# Nanobody mutants against a probable bacterial nicotinate-nucleotide adenylyltransferase

Target: MSRAVGVLGGAFNPPHLGHLLLAQAAIESLELDEIVLVPTGIAPHKRIDPEPGAKLRLEMVGRAVADEERMRASALEVDRDGPSFAYRTLELLADELPGSDLTFVMGADVAAGLRDWRRPERVLELARIAIAERPGLAHSDVDPVLAKLGARSGAAVVEMPALDVSSSMIRERIAKGRAVRWLVPDPVADLIAEHGLYGAGSPAAPAGARSSR

Starting nanobody, numbered sequentially along the chain: QVQLVESGGGLVQAGDSLRVSCAGSGFTFSIYAMGWFRQAPGKEREFVASIDYDDNIDYADSVRGRFTISRDNAESMMYLQMNSLKPEDTAVYYCAATRGPGEGYGYEEAYHYWGQGTQVTVSS

Predicted starting complex, target first:
Amino acid sequence: MSRAVGVLGGAFNPPHLGHLLLAQAAIESLELDEIVLVPTGIAPHKRIDPEPGAKLRLEMVGRAVADEERMRASALEVDRDGPSFAYRTLELLADELPGSDLTFVMGADVAAGLRDWRRPERVLELARIAIAERPGLAHSDVDPVLAKLGARSGAAVVEMPALDVSSSMIRERIAKGRAVRWLVPDPVADLIAEHGLYGAGSPAAPAGARSSR
Amino acid sequence: QVQLVESGGGLVQAGDSLRVSCAGSGFTFSIYAMGWFRQAPGKEREFVASIDYDDNIDYADSVRGRFTISRDNAESMMYLQMNSLKPEDTAVYYCAATRGPGEGYGYEEAYHYWGQGTQVTVSS
């Protein structure tokens, strides 16, 4: 009896409604027993200034999903050195969850670039791919990539409403002193405020270089 | 067909500022993570700064507070504003790009595409 386990990677800086909706929709569309949210260990900051490191992002994810038994945060990438390649994350999860059927959940735009990942054939050996489609990027854009890499099947589709929320939009709102209620869970907003993240409560929060998005 | 071309390098004095640029073509800028690396003569190439597709930014400790990475997705440009330059900042500066999720963008092996580099020389 294998468990169906979804895997959702990301920076979660901060985690937000878009991540949670994707996770919930993946559980429903794929009939998952659980989904594991894996914060990346993006180069830990040796910090003099307040900035969320991987451990604080892990805590935010844990608080975001605390009330949902089918969702959990994993410290797997946070507790190790080196780059956070997807194939390695999946190897570690397979070792942690032997006999589970792993499905790697992502946006269609991410999956379309799969051939550019480190060891993409290994990713496909360890997990199936499920995608949330984007405007102009459907499973029909992803399935040829998967077939070329030797996948046994095309991508599964996670059905969800279109939702255009990003962590960078949320960080910008916080820096401007604007509310993020309804964009992040209240426990996440509380933790952001408690630690002064992203310029919360600061009149002179540093503005990062802005880019057009 | 992804292409990256750096520009804006040159010779400057210690304490000066300089901005280097990276022009991208053949891809949709907003869905890539991008970075700056540098290589001084006789040294290994080292990480300088990165910006992912969600604008998560990281810097090497040696440049934090002095350098600023940014990008303009509409113009397919990435920038590195370098302030308070020191002679040890002398290097060839490379831009790099990748679509890999959950990648360690402070590590050069995360990047699939590379430019040819632009020389920055800081004299005392």

All structures here are computational predictions, and every outcome is calculated from the modelled interface rather than measured.

## Mutant 1: p.His112Asn

Q: True or false: p.His112Asn is predicted to boost the binder's affinity for the target.

A: True, predicted affinity goes up. In the binder's CDR3, His112 rests against Asp116 on a target helix. Asparagine keeps that contact and adds a hydrogen bond to the Asp116 backbone, so its compact amide probably suits the site better than the histidine ring. This mutant becomes the current lead.

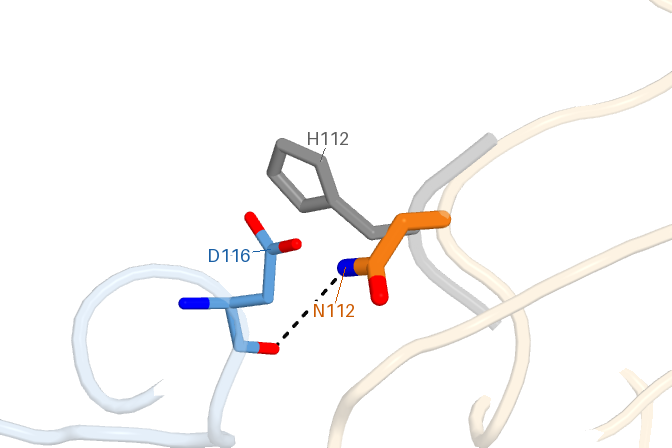
The p.His112Asn edit beside target Asp116, with the old side chain gray, the new one orange and target residues blue. Dashes in these pictures mark polar contacts in a single prediction; the discussion ignores those that don't recur across predictions.

## Mutant 2: p.Ala110Ile

Q: Rate p.Ala110Ile for predicted binding: helps, hurts, or neutral?

A: It hurts, badly. Ala110 in CDR3 only grazes Phe85 in a target loop. Isoleucine could in principle bury more of that aromatic ring, but the mutant yields no reliable model of the complex. One plausible reading is that a branched side chain needs more room than this spot offers. Alanine stays.

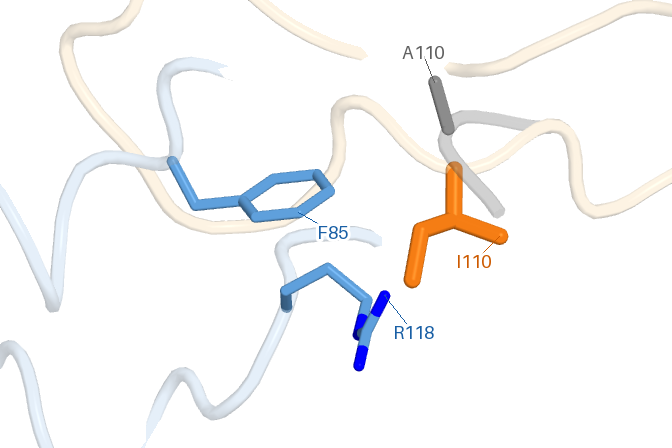
The p.Ala110Ile mutant laid onto the earlier design's pose, with target Phe85 and Arg118.

## Mutant 3: p.Glu103Thr

Q: Real talk, is p.Glu103Thr bad news for predicted binding?

A: No, it's neutral news. Both glutamate and threonine at this CDR3 position lie against target Thr40, and threonine also makes a backbone-to-backbone hydrogen bond with target Ser84. That bond brings no clear gain, while the glutamate's length and negative charge appear dispensable. The current lead keeps Glu103.

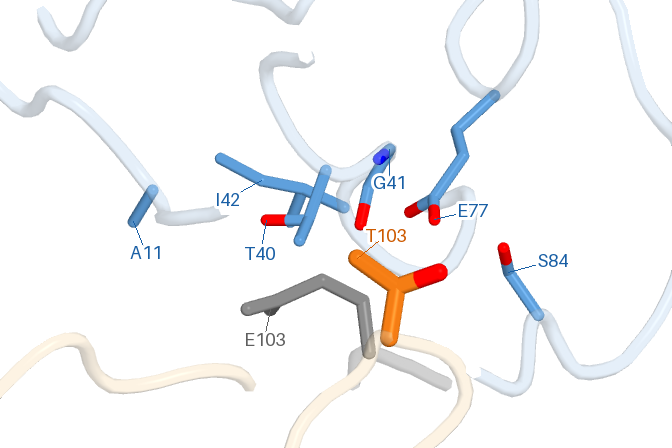
The p.Glu103Thr edit near target Thr40, Gly41, Ile42 and Ser84.

## Mutant 4: p.Asp54Glu, p.Gly100Leu and p.Asn112Phe

Q: Are p.Asp54Glu, p.Gly100Leu and p.Asn112Phe together predicted to disrupt association with the target?

A: Yes, modelled association is severely disrupted, and no trustworthy binding arrangement emerges. In the current lead, Asp54 of CDR2 hydrogen-bonds to target Ser167 and Ser168 and forms a salt bridge with Arg171 on the same helix. In CDR3, Gly100 skims target Trp117 and Asn112 bonds to the backbone of target Asp116.

Each edit enlarges a side chain, and phenylalanine also removes a polar group. Any of them could be responsible, and this mutant cannot separate them. None is kept.

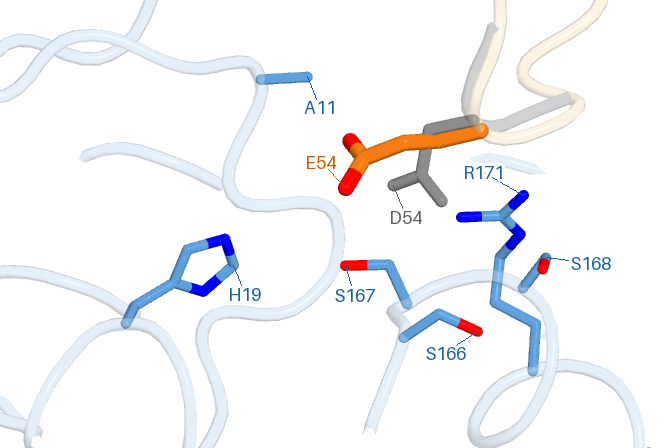
The p.Asp54Glu edit with target Ser166, Ser167, Ser168 and Arg171.

## Mutant 5: p.Asp58Leu

Q: Is the p.Asp58Leu mutant predicted to be worse at binding than the current lead?

A: No, it is predicted to be better. Asp58 in CDR2 touches target His45, whereas leucine settles against Ile42 and Ile48 of the target loop. A hydrocarbon side chain can cover these isoleucines without the cost of stripping water from a charge. That seems to outweigh the lost contacts of binder Phe47 with target His45 and binder Tyr107 with target Pro44. This mutant becomes the current lead.

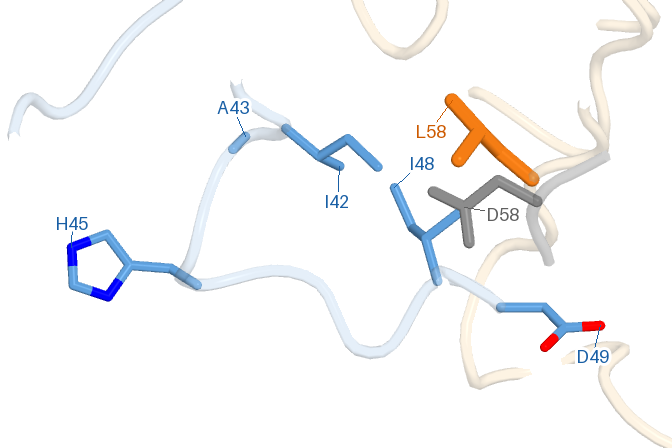
The p.Asp58Leu edit among target Ile42, His45 and Ile48.

## Mutant 6: p.Asn56Tyr

Q: Does p.Asn56Tyr make the binder stickier to the target in the prediction?

A: No, it is predicted to be far less sticky. Asn56 in CDR2 hydrogen-bonds to Asn13 in a target loop, and with tyrosine the complex cannot be modelled with confidence. Tyrosine can form hydrogen bonds too, but its hydroxyl sits beyond a bulky ring, probably too far out to replace the short amide. Asparagine stays.

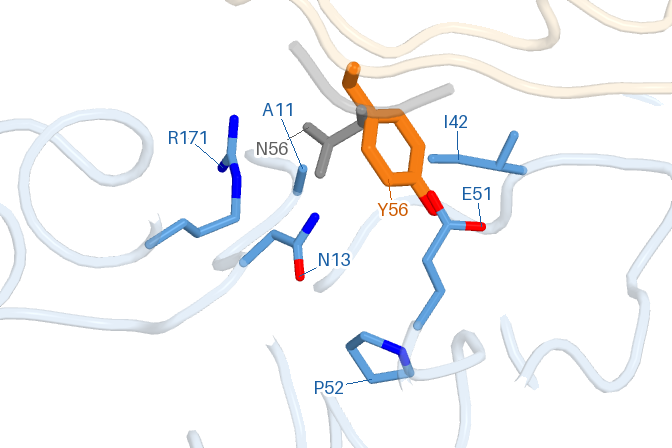
The p.Asn56Tyr edit with target Asn13, Ile42 and Arg171.

## Mutant 7: p.Tyr113Trp

Q: True or false: p.Tyr113Trp would raise the binder's computed affinity.

A: False; computed affinity stays about level. Tyr113 in CDR3 hydrogen-bonds to target Asp116, while tryptophan simply leans on that residue. Contact from the broader ring may make up for the missing bond. The current lead is unchanged.

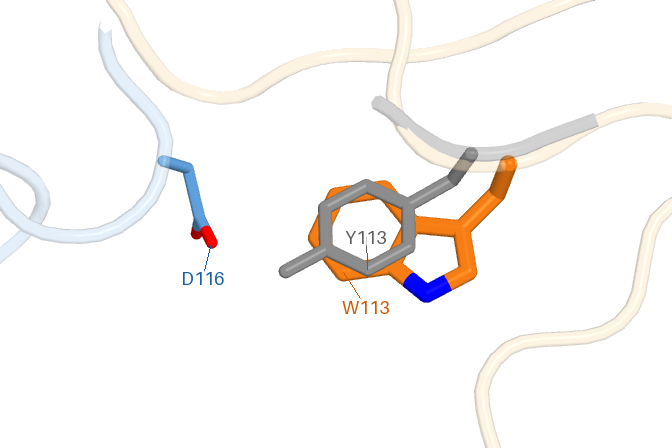
The p.Tyr113Trp edit next to target Asp116.

## Mutant 8: p.Arg99Ser

Q: For modelled binding, does p.Arg99Ser help, hurt, or count as neutral?

A: Neutral. Arg99 in CDR3 hydrogen-bonds to the backbone of target Asp109 and touches target Gly113. The much shorter serine keeps the Gly113 contact and bonds to that residue's backbone instead. Binder Tyr32 gains a hydrogen bond to target Asp116, while binder Tyr107 leaves target Ala43. These exchanges appear to balance, and the edit is not adopted.

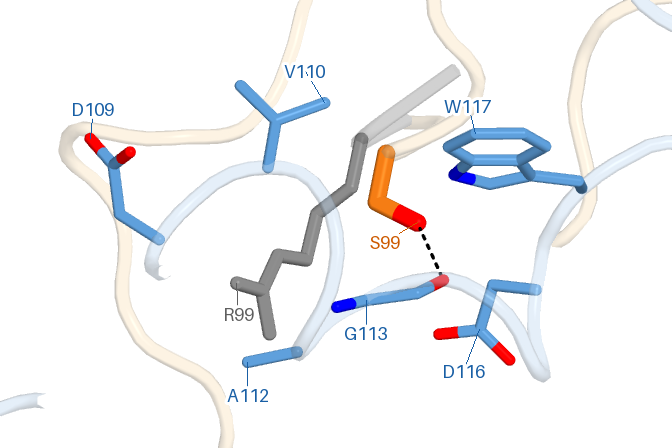
The p.Arg99Ser edit with target Asp109, Gly113 and Asp116.

## Mutant 9: p.Pro101Val

Q: Is p.Pro101Val bad news for predicted binding?

A: No, the news is neutral. Pro101 in CDR3 nestles against target Val110 and Trp117. Valine, also small and nonpolar, holds only Trp117. Elsewhere, binder Ile57 reaches target Asp49, and binder Glu103 trades target Phe85 for Thr40. The proline ring does not seem essential, but with nothing gained it stays.

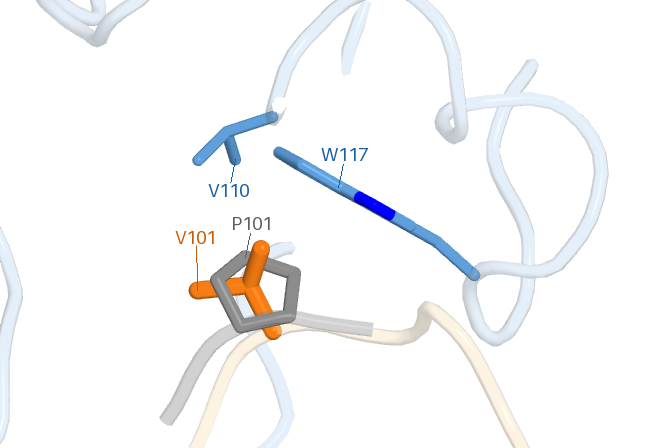
The p.Pro101Val edit beside target Val110 and Trp117.

## Mutant 10: p.Arg99Met

Q: Does p.Arg99Met disrupt the binder's modelled association with the target?

A: No, modelled association is essentially unaffected. Methionine cannot reproduce arginine's bond to the backbone of target Asp109, but its flexible, nonpolar chain lies along target Val110 and Gly113. Among other rearrangements, binder Pro101 loses target Val110 and binder Tyr32 again bonds to target Asp116. Since serine fares similarly, position 99 seems to need neither a positive charge nor a particular length. The current lead stands.

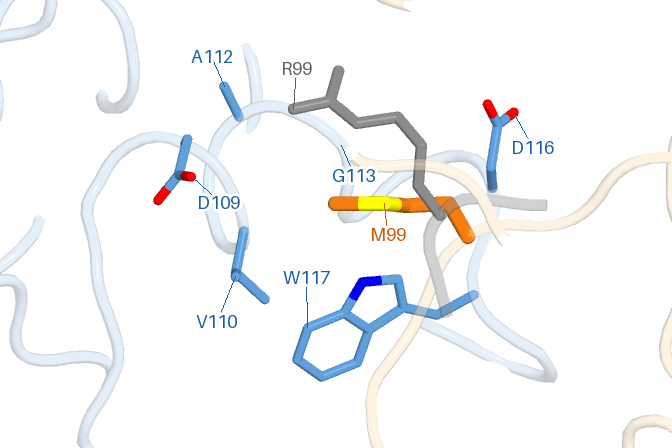
The p.Arg99Met edit with target Asp109, Val110 and Gly113.

## Mutant 11: p.Tyr105Ala

Q: Is the p.Tyr105Ala mutant expected to bind less well than the current lead?

A: No, it is expected to bind better. Neither residue at this CDR3 position keeps a consistent hold on the target, so direct contacts do not explain the gain. Binder Arg99 picks up target Ala112 and binder Glu103 picks up target Thr40 and Ser84, while binder Pro101 loses target Val110. Removing the large ring may let the loop settle more comfortably. This mutant becomes the current lead.

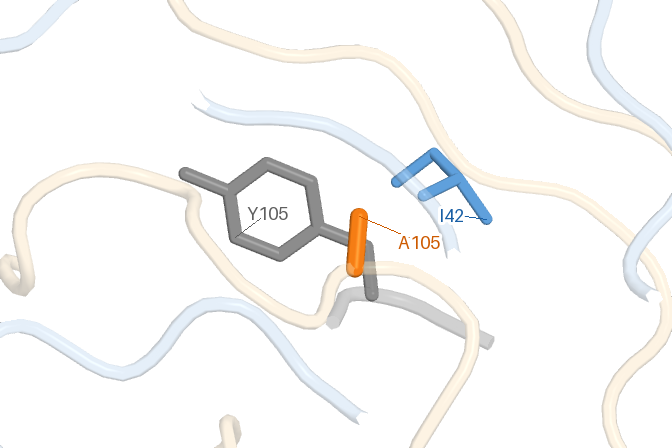
The p.Tyr105Ala edit near target Ile42.

## Mutant 12: p.Pro101Gly

Q: Does p.Pro101Gly make the binder stickier in the model?

A: No, it is predicted to be about equally sticky. Binder Pro101 sits against target Trp117, which glycine hardly reaches. Glycine also allows the backbone more freedom, yet neither change carries a clear cost. Together with the valine result, this suggests that side-chain contact here contributes little. Proline is retained.

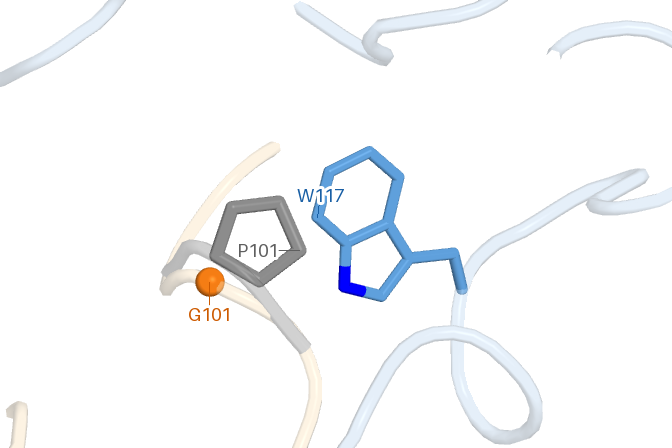
The p.Pro101Gly edit beside target Trp117.

## Mutant 13: p.Leu58Ile

Q: True or false: p.Leu58Ile is expected to increase affinity for the target.

A: False; predicted affinity holds about level. Binder Leu58 contacts target Ile42, Arg47 and Ile48, whereas isoleucine contacts Ile42 and Lys46. Both cover Ile42, which the original aspartate does not, so nonpolar character probably matters more than where the side chain branches. The current lead keeps leucine.

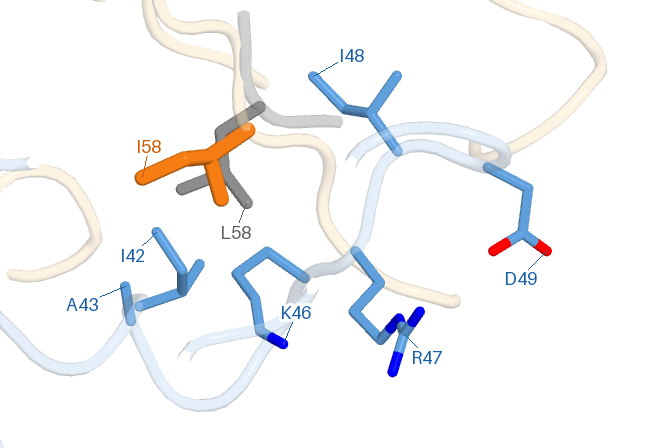
The p.Leu58Ile edit with target Ile42, Lys46, Arg47 and Ile48.

## Mutant 14: p.Tyr32His, p.Arg99Ala and p.Tyr113Trp

Q: Rate p.Tyr32His, p.Arg99Ala and p.Tyr113Trp together for predicted binding: helps, hurts, or neutral?

A: The combination helps. Binder position 32 in CDR1 makes no lasting contact before or after. Ala99 gives up arginine's contacts with target Asp109, Ala112 and Gly113 and touches Asp116 instead. Trp113 rests on that same aspartate without tyrosine's hydrogen bond.

The binder also repositions. Its Ile31 meets target Asp109, its Asn56 meets target Ile42, and its Asp54 gains a hydrogen bond to target Ser167 while losing one to Ser168. Binder Tyr59 and Glu103 leave target Asp49 and Thr40, respectively. No single edit can take the credit, and p.Tyr113Trp alone is neutral in mutant 7. All three carry forward into the current lead.

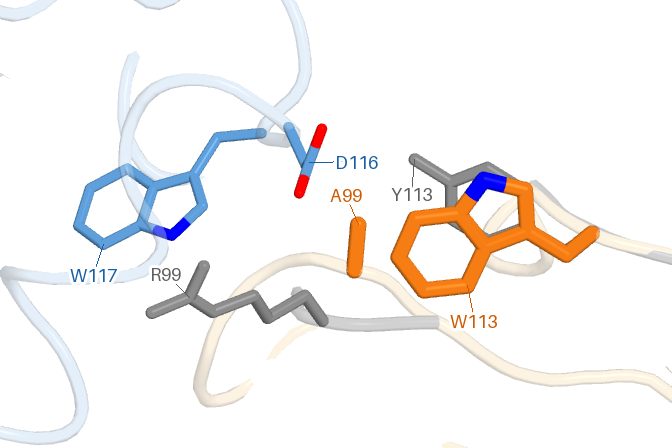
The p.Arg99Ala and p.Tyr113Trp edits near target Asp116 and Trp117, with the old binder laid onto the new pose.

## Mutant 15: p.Glu103Arg

Q: Real talk, does p.Glu103Arg spell trouble for predicted binding?

A: Yes, predicted binding suffers. Binder Glu103 pairs backbone to backbone with target Ser84 and lies against Phe85. Arginine still touches both and bonds to the Ser84 backbone. However, binder Gly102 loses its backbone hydrogen bond to target Thr40, and binder Ala105 and Gly106 lose theirs to target Ile42.

Contacts gained by binder Leu58 and Asn112 do not compensate. Threonine is tolerated here, so arginine's bulk or positive charge is a likelier cause than the loss of glutamate. The edit is dropped.

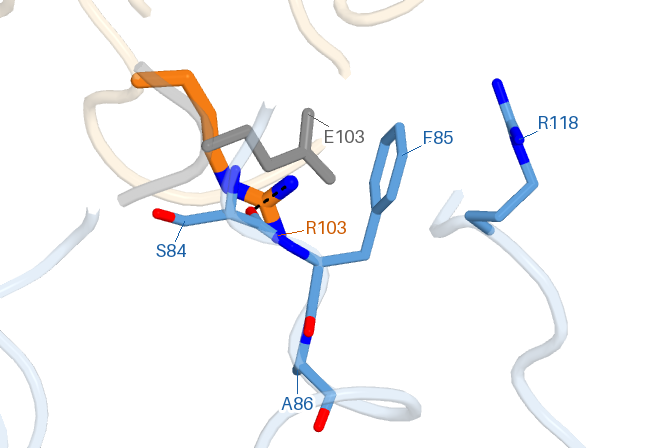
The p.Glu103Arg edit with target Ser84, Phe85 and Arg118.

## Mutant 16: p.Gly100Leu

Q: Is p.Gly100Leu on its own predicted to disrupt association with the target?

A: Yes, predicted association is strongly disrupted. Leucine presses against target Trp117, which binder Gly100 only brushes, but the binder moves. Its Pro101 loses Trp117, and its Asn56 and Leu58 lose target Ile42, despite new contacts with target Lys46, Ile48 and Asp49.

CDR3 probably needs glycine's small size or backbone freedom here. This edit may also account for mutant 4, though it does not clear the other edits made there. Glycine stays.

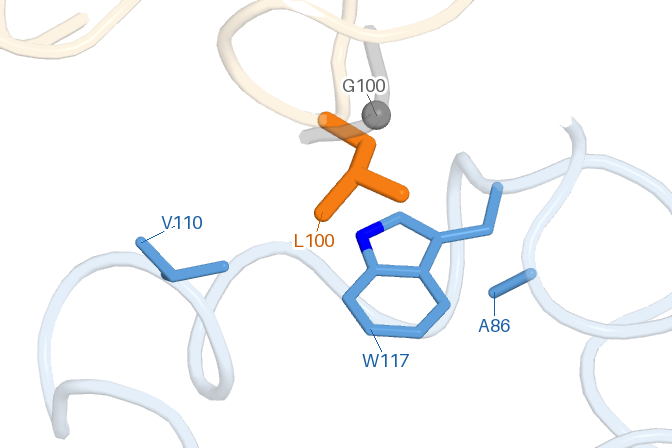
The p.Gly100Leu edit with target Ala86, Val110 and Trp117.

## Mutant 17: p.Glu109Tyr

Q: Is the p.Glu109Tyr mutant a poorer predicted binder than the current lead?

A: Yes, it is predicted to be worse. Glu109 in CDR3 touches target Pro83 and hydrogen-bonds through its backbone to target Arg118. Tyrosine keeps both and adds target Phe85, which binder Ala110 now also meets. Yet binder Leu58 loses target Ile42, and binder Gly102 and Glu103 lose their backbone bonds to target Thr40 and Ser84. The ring seems to win local contact by unsettling the wider fit, so glutamate stays.

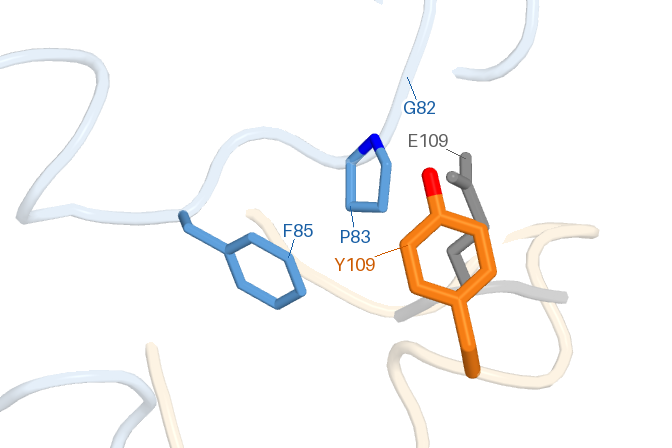
The p.Glu109Tyr edit beside target Gly82, Pro83 and Phe85.

## What this target wants from a binder

The best design is mutant 14, which carries p.Tyr32His, p.Asp58Leu, p.Arg99Ala, p.Tyr105Ala, p.His112Asn and p.Tyr113Trp. Its interface is modelled with confidence, and it is predicted to bind far better than the starting nanobody.

Final sequence: QVQLVESGGGLVQAGDSLRVSCAGSGFTFSIHAMGWFRQAPGKEREFVASIDYDDNILYADSVRGRFTISRDNAESMMYLQMNSLKPEDTAVYYCAATAGPGEGAGYEEAYNWWGQGTQVTVSS

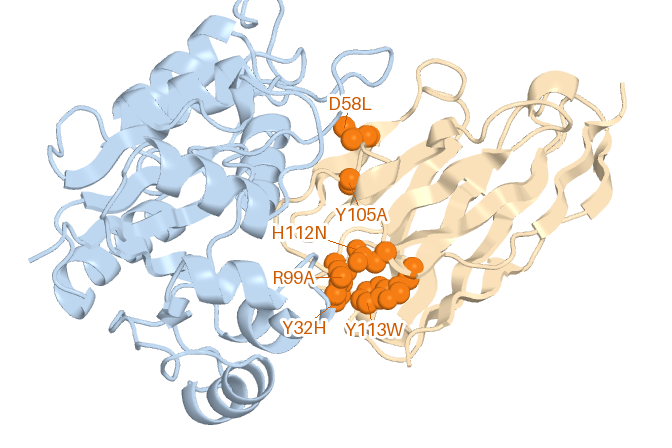
The whole final complex, with the target pale blue, the binder pale orange and side chains that differ from the start as orange spheres.

In CDR2, the predictions favor short polar residues next to a nonpolar one. Binder Asp54 and Asp55, neither tested alone, engage the target helix bearing Ser167, Ser168 and Arg171, while binder Asn56 bonds to target Asn13 and Arg171. Binder position 58 suits leucine or isoleucine against target Ile42.

In CDR3, they favor preserving the backbone bonds from binder Gly102, Glu103, Ala105 and Gly106 to target Thr40, Ser84 and Ile42. Binder Tyr107, never edited, contacts the target loops at Ile42 to Pro44 and Asp81 to Pro83. Glycine is preferred at binder position 100, alanine at 105 and 110, and glutamate at 109. Asparagine improves on histidine at 112, although its bond to target Asp116 is absent from the final model. Binder positions 99 and 101 are permissive, and 113 accepts tyrosine or tryptophan.

The predictions argue against added bulk at binder positions 56, 100, 103, 109 and 110, especially where a new local contact costs the hold on target Ile42 or the backbone bonds of CDR3.